# Editing a minibinder against a DUF2325 protein

How can a small helical protein grip a surface that is partly oily, partly charged and partly bare backbone? The DUF2325 domain-containing protein from Bacillaceae poses this problem, with lysines and an arginine set among leucines, a tyrosine and a strand offering hydrogen bonds.

Target sequence: MCTIAIIGGSRESSIKKYVESRGVTILFHDGKMNRPSSKYRSMIRKADVVTLMIDALNHNSMKTARGIAKELKKPLVYTKGKGITLAIDLSLLEYEKQK

Starting binder, 94 residues: DLKSIFYGVDDLQEAVLAWIARSSKLFRKASGKKRREFRRLSRQLEKAAAELVEMKKRGASDQAMFVKNNEFYEIQQELKDLKDDAKEEVRRRQ

In silico complex, binder last:
Amino acid sequence: MCTIAIIGGSRESSIKKYVESRGVTILFHDGKMNRPSSKYRSMIRKADVVTLMIDALNHNSMKTARGIAKELKKPLVYTKGKGITLAIDLSLLEYEKQK
Amino acid sequence: DLKSIFYGVDDLQEAVLAWIARSSKLFRKASGKKRREFRRLSRQLEKAAAELVEMKKRGASDQAMFVKNNEFYEIQQELKDLKDDAKEEVRRRQ
């Protein structure tokens, strides 16, 4: 099973069926927390792929999340926009590439 | 044109060159090591941008575009990190 950490954007209530149909676990954070380092680390430690929503993260959040993912040697996906469905698709593509 | 920012890669190469030119002012004041790394990453960013433009023109698959786009953003983030380090280095000398 693939666990995807998605940081940035808005959680969409309509994605539940999609998540279930793909058999993935999603850990989501909107990226707007002050001093997010411990929260990001907890999420990223559990993840198989980390997906950063470029347009929804400020520079400091991006740097923090990216730094932790590199430290823990997790694959990184960068995507524009705020669509969680697309983020899931791209994350699974990266996950399969890593296998 | 204000709408050019909504049409993908049409101005990507020009935007990359402009960004590199603006950033180079900082790196002239930084150490030789950081200037060399800036030049290396800048060349990689230009190459990735050119490849994205060419791939879009030839109708490359969404998967191929995704892979190259991911490479482009990784290089961009590495440059932003280097720029932060250079700013701190220059600040300490003043």

All structures here are computed, and every effect on binding comes from calculation rather than experiment. Each round edits the parent, the best design so far. Edited positions lie in the binder's fourth helix unless noted.

## Round 1: N70->W

The binder's N70 hydrogen-bonds to the backbone of target L76 and Y78. With N70->W, would predicted binding suffer?

Result: Yes, severely. The model cannot place the binder reliably. A bulky indole probably cannot fit against the strand or replace the amide's hydrogen bonds.

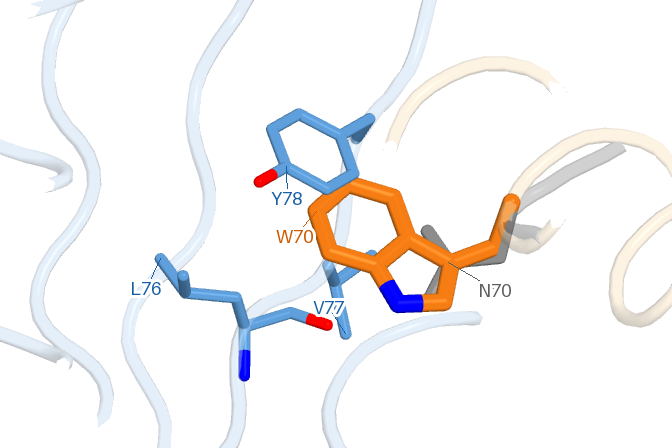
N70->W, laid onto the parent's pose, near target L76, V77 and Y78, with the old side chain gray, the new one orange and the target's residues blue. Here and below, any dashes link polar atoms that lie close in one sampled model; some don't hold up in repeat predictions, and the text doesn't count them.

## Round 2: E78->F and D81->V

Binder E78 forms a salt bridge with target K70, and binder D81 with target R66. Will the target be bound less tightly after E78->F and D81->V?

Result: Yes, far less tightly in the prediction, with no trustworthy pose. Two hydrophobic groups likely leave the target's positive charges poorly partnered, though neither edit can be blamed alone.

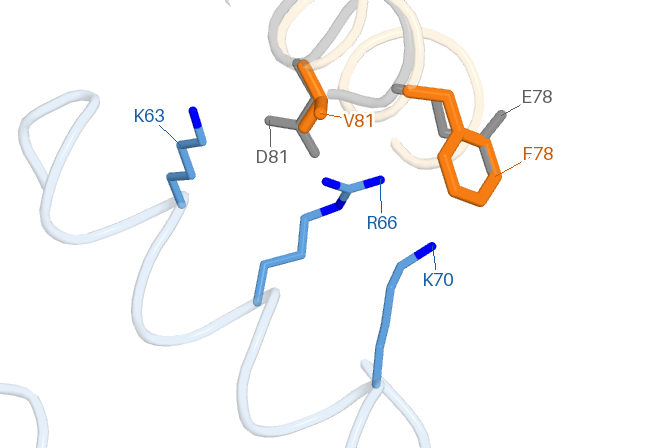
E78->F and D81->V, laid onto the parent's pose, near target K63, R66 and K70.

## Round 3: E74->S and E78->K

Binder E74 pairs with target R66 and K70, and hydrogen-bonds to and rests against target Y78. Binder E78 shares that lysine. True or false: with E74->S and E78->K, the binder no longer binds as well as the parent.

Result: True; predicted binding is much weaker and the placement uncertain. Removing two acids and adding a base plausibly turns attraction into repulsion.

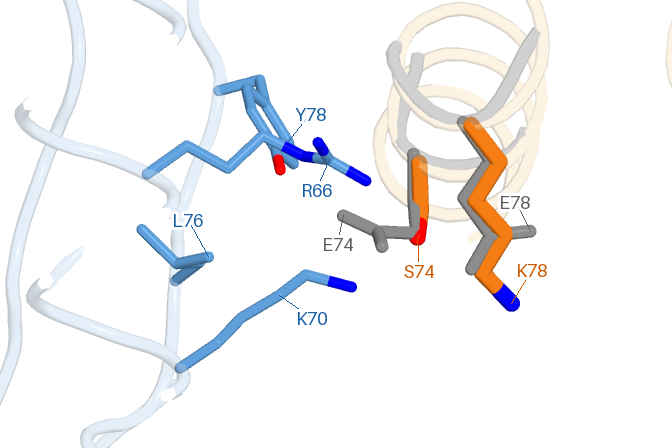
E74->S and E78->K, laid onto the parent's pose, near target R66, K70, L76 and Y78.

## Round 4: E74->L

Now binder E74, partner of target R66, K70 and Y78, changes alone. Would E74->L count as affinity-maturing?

Result: No, it sharply erodes predicted affinity, and no dependable complex emerges. Leucine offers similar bulk but no salt bridge or hydrogen bond, suggesting that the carboxylate is what matters.

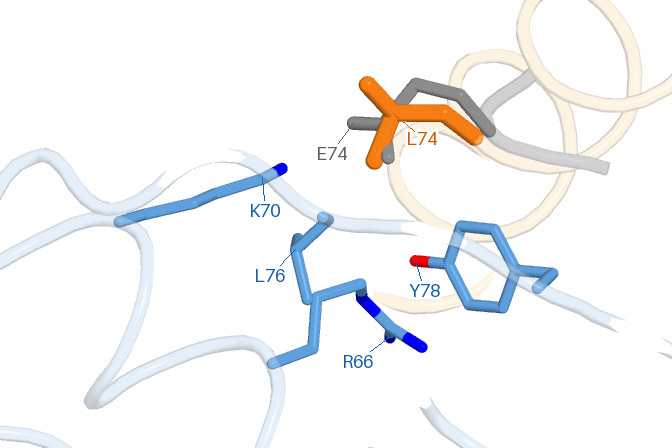
E74->L near target R66, K70, L76 and Y78.

## Round 5: D84->E

Binder D84 hydrogen-bonds to target H59 and pairs with target K63. Would D84->E harm binding?

Result: No, predicted binding holds about steady. E84 simply leans on H59, while the binder's neighbouring D85 takes over the bridge to K63, which may offset the loss.

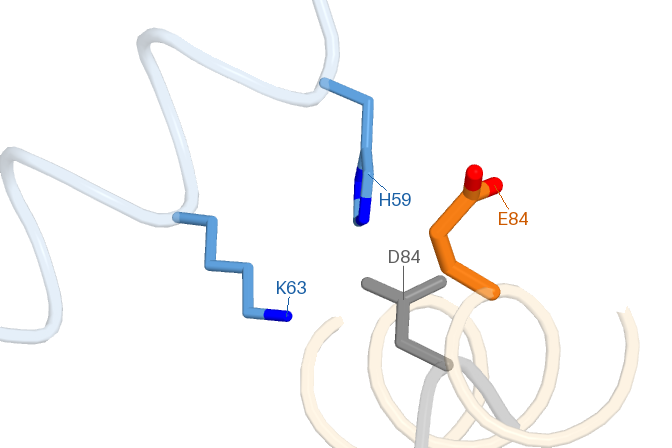
D84->E near target H59 and K63.

## Round 6: E74->M and D84->A

Binder E74 engages target R66, K70 and Y78, while binder D84 engages target H59 and K63. Will the grip loosen after E74->M and D84->A?

Result: Yes, the predicted grip is far looser and the pose unreliable. Round 4 suggests that losing E74 could be enough; alanine's share is unknown.

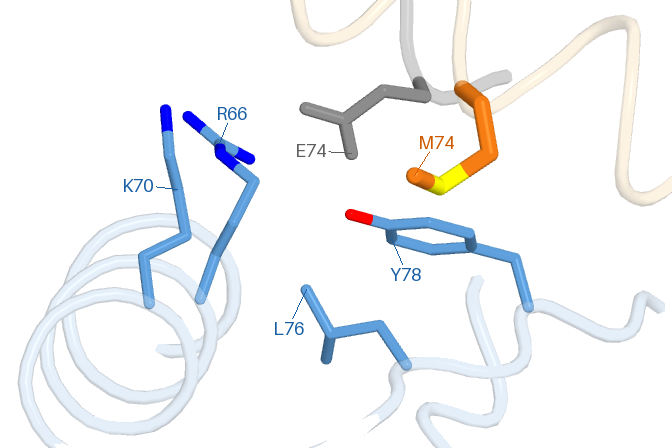
E74->M near target R66, K70, L76 and Y78.

## Round 7: E74->K and D84->N

These same two binder acids face the target's R66, K70 and K63. True or false: with E74->K and D84->N, the binder falls short of the parent.

Result: True, by a wide predicted margin, and its position is in doubt. Lysine beside target R66 and K70 probably repels them, although the second edit may contribute.

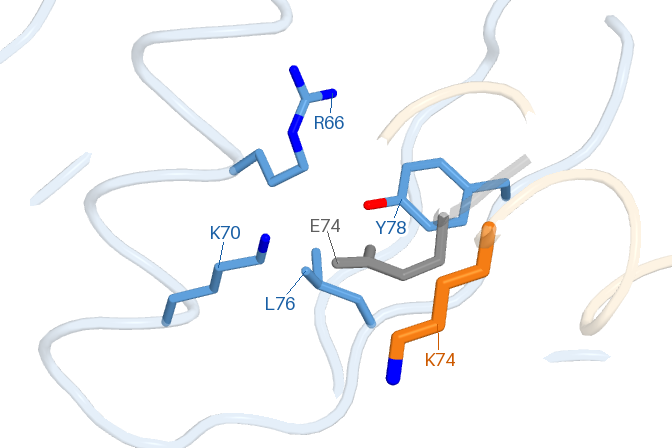
E74->K near target R66, K70, L76 and Y78.

## Round 8: D81->V and D84->S

Binder D81 pairs with target R66, and binder D84 holds target H59 and K63. Would D81->V with D84->S mature affinity?

Result: No, predicted affinity plainly falls. V81 touches target K63, S84 only grazes H59, and binder E78 picks up R66. That new bridge apparently cannot make up for the two lost.

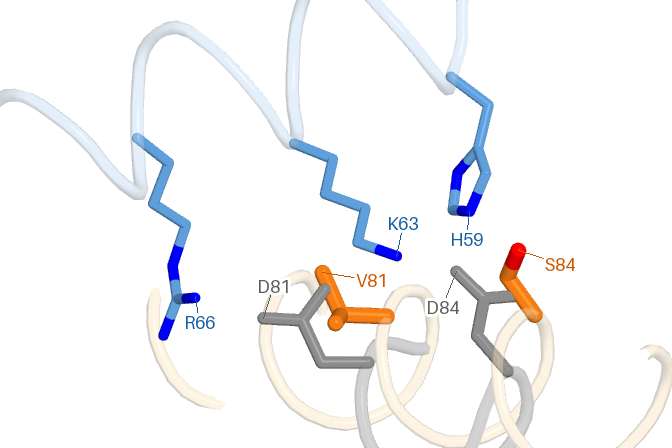
D81->V and D84->S near target H59, K63 and R66.

## Round 9: D81->E

Binder D81 has one partner, target R66. Would binding suffer with D81->E?

Result: No, predicted binding improves, and this design becomes the parent. E81 keeps the salt bridge and also lies against target K63, while binder D84 settles against target H59. The extra methylene seems to add reach without sacrificing charge.

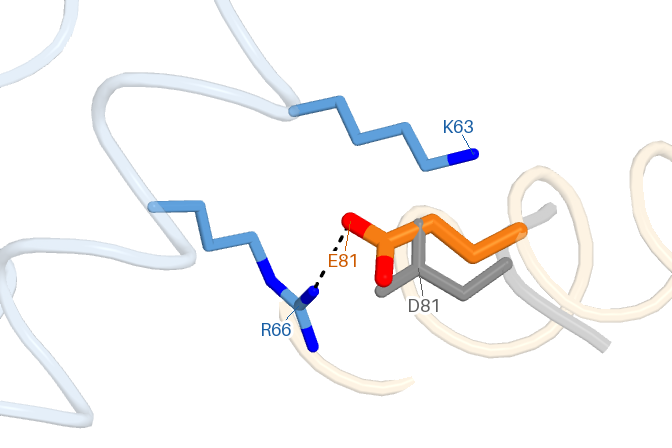
D81->E near target K63 and R66.

## Round 10: Y73->H

Binder Y73 nestles against target I54, Y78 and K80. Will the target be held less tightly after Y73->H?

Result: No, about equally tightly in the model. H73 retains I54 and Y78 but loses K80, so a smaller ring appears sufficient. The parent stays.

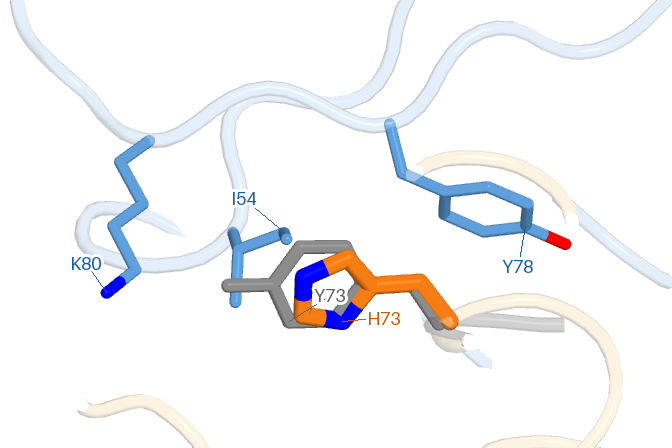
Y73->H near target I54, Y78 and K80.

## Round 11: Y73->I and E74->K

Binder Y73 covers target I54, Y78 and K80, and binder E74 bonds to target R66, K70 and Y78. True or false: Y73->I with E74->K leaves a weaker binder.

Result: True, it is predicted to be far weaker, with no credible placement. The charge reversal is the likely culprit, as in round 7, so we learn little about isoleucine.

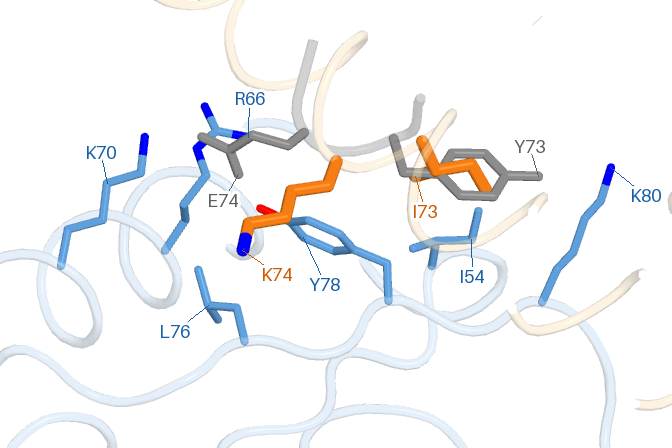
Y73->I and E74->K near target I54, R66, K70, L76, Y78 and K80.

## Round 12: E74->A

Binder E74 still links target R66, K70 and Y78. Is E74->A an affinity-maturing edit?

Result: No, predicted affinity clearly drops. A74 touches Y78 but forms none of the polar bonds. The loss is milder than with leucine, perhaps because a small group crowds the charges less, though the parents also differ.

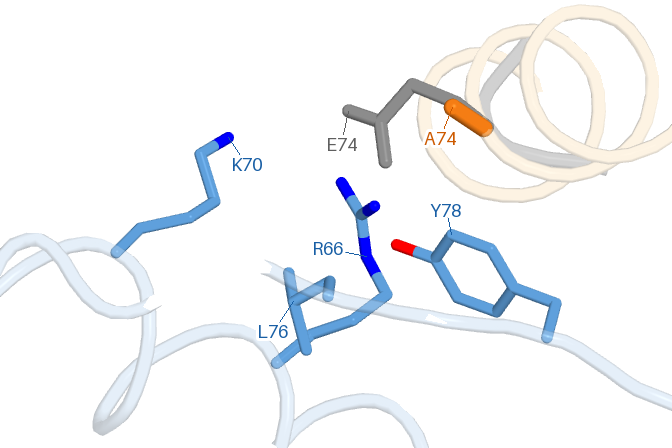
E74->A near target R66, K70, L76 and Y78.

## Round 13: I5->Q and Q77->Y

Binder I5, in the first helix, touches target L86 and L90. Binder Q77 lies against target M62, R66 and Y78. Would I5->Q and Q77->Y hurt binding?

Result: No, computed binding strengthens, and both edits enter the parent. Q5 keeps both leucines, adds target T79 and hydrogen-bonds to the target's K80 backbone. Y77 keeps the old contacts and reaches target I54, while binder E78 bridges to target K70. The backbone bond, the broader ring or both could explain the gain.

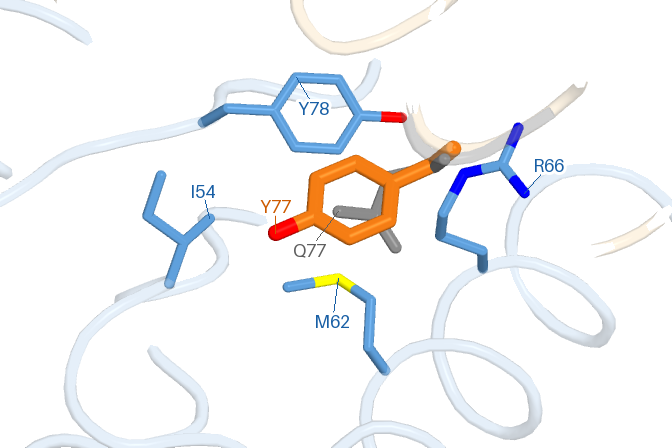
Q77->Y near target I54, M62, R66 and Y78.

## Round 14: Y73->F and E74->N

Binder Y73 meets target I54, Y78 and K80; binder E74 ties into target R66, K70 and Y78. Will binding be less tight after Y73->F and E74->N?

Result: Yes, the model finds it plainly less tight, and the pose shifts. F73 keeps the same neighbours, while N74 touches Y78 and bonds to its backbone but forms no salt bridges. Despite new contacts elsewhere, binder L2 leaves target L90, and binder Q5 loses target T79 and its backbone bond. The missing charge is a likely cause, though it is not isolated here.

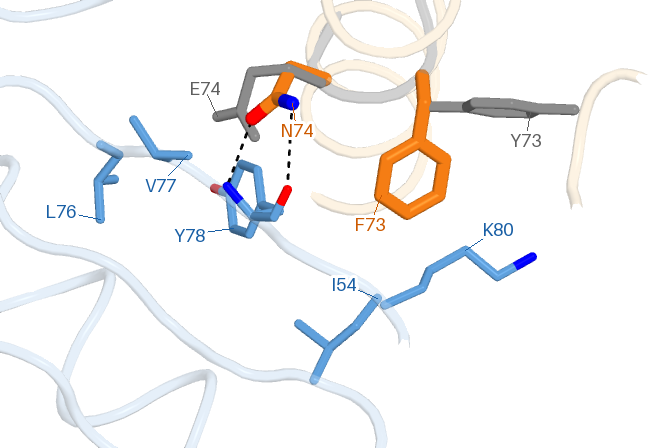
Y73->F and E74->N, with the old binder laid onto the new pose, near target I54, L76, V77, Y78 and K80.

## Round 15: F66->L

Binder F66 sits on the target's oily patch of V77, L90 and L93. True or false: with F66->L, the binder no longer matches the parent.

Result: False; it is expected to bind about as well. L66 touches target L93 and E94. Binder V67 gains target K97, and binder N69 and E74 gain contacts with target Y78, while binder Q5 and E78 each lose one. These trades seem to cancel, and F66 stays.

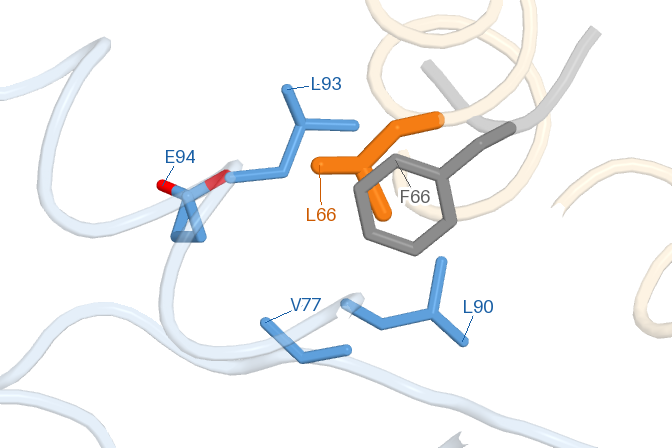
F66->L near target V77, L90, L93 and E94.

## Round 16: L2->M and N70->Q

Binder L2, in the first helix, touches target L86 and L90. Binder N70 bonds to the backbone of target L76 and Y78. Would L2->M with N70->Q mature affinity?

Result: Yes, predicted affinity rises, and both edits are kept. M2 touches only L90. Q70 gives up the L76 bond, keeps the one to Y78 and lies along target V77 and Y78. A longer amide may add packing where tryptophan seemed too bulky, but the credit cannot be divided between the edits.

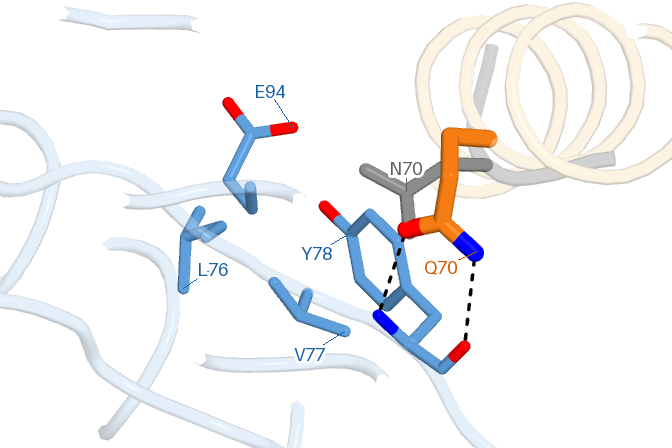
N70->Q near target L76, V77, Y78 and E94.

## What this target wants

The best design carries L2->M, I5->Q, N70->Q, Q77->Y and D81->E. It is predicted to bind far better than the start, with a confidently modelled interface.

Final binder: DMKSQFYGVDDLQEAVLAWIARSSKLFRKASGKKRREFRRLSRQLEKAAAELVEMKKRGASDQAMFVKNQEFYEIQYELKELKDDAKEEVRRRQ

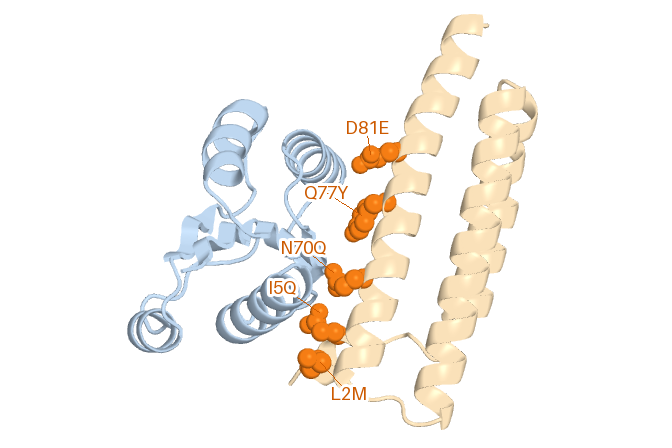
The final complex, with the target pale blue, the binder pale orange and side chains that differ from the start as orange spheres.

The predictions favor acids facing the target's basic helix. Binder position 74 wants glutamate for target R66, K70 and Y78, since every design replacing it fares worse. At binder position 81, glutamate beats aspartate, while either serves at 84, near target H59 and K63.

Beside the acids, they favor rings at binder positions 73 and 77, covering target I54 and Y78, and phenylalanine or leucine at 66, against target L93. The best design also offers amides at 5 and 70 to the target's backbone and methionine at 2 to target L90, though these and Y77 are tested only in pairs.

The predictions argue against tryptophan at binder position 70, against stripping acids from the fourth helix, and against placing lysine opposite the target's positive charges.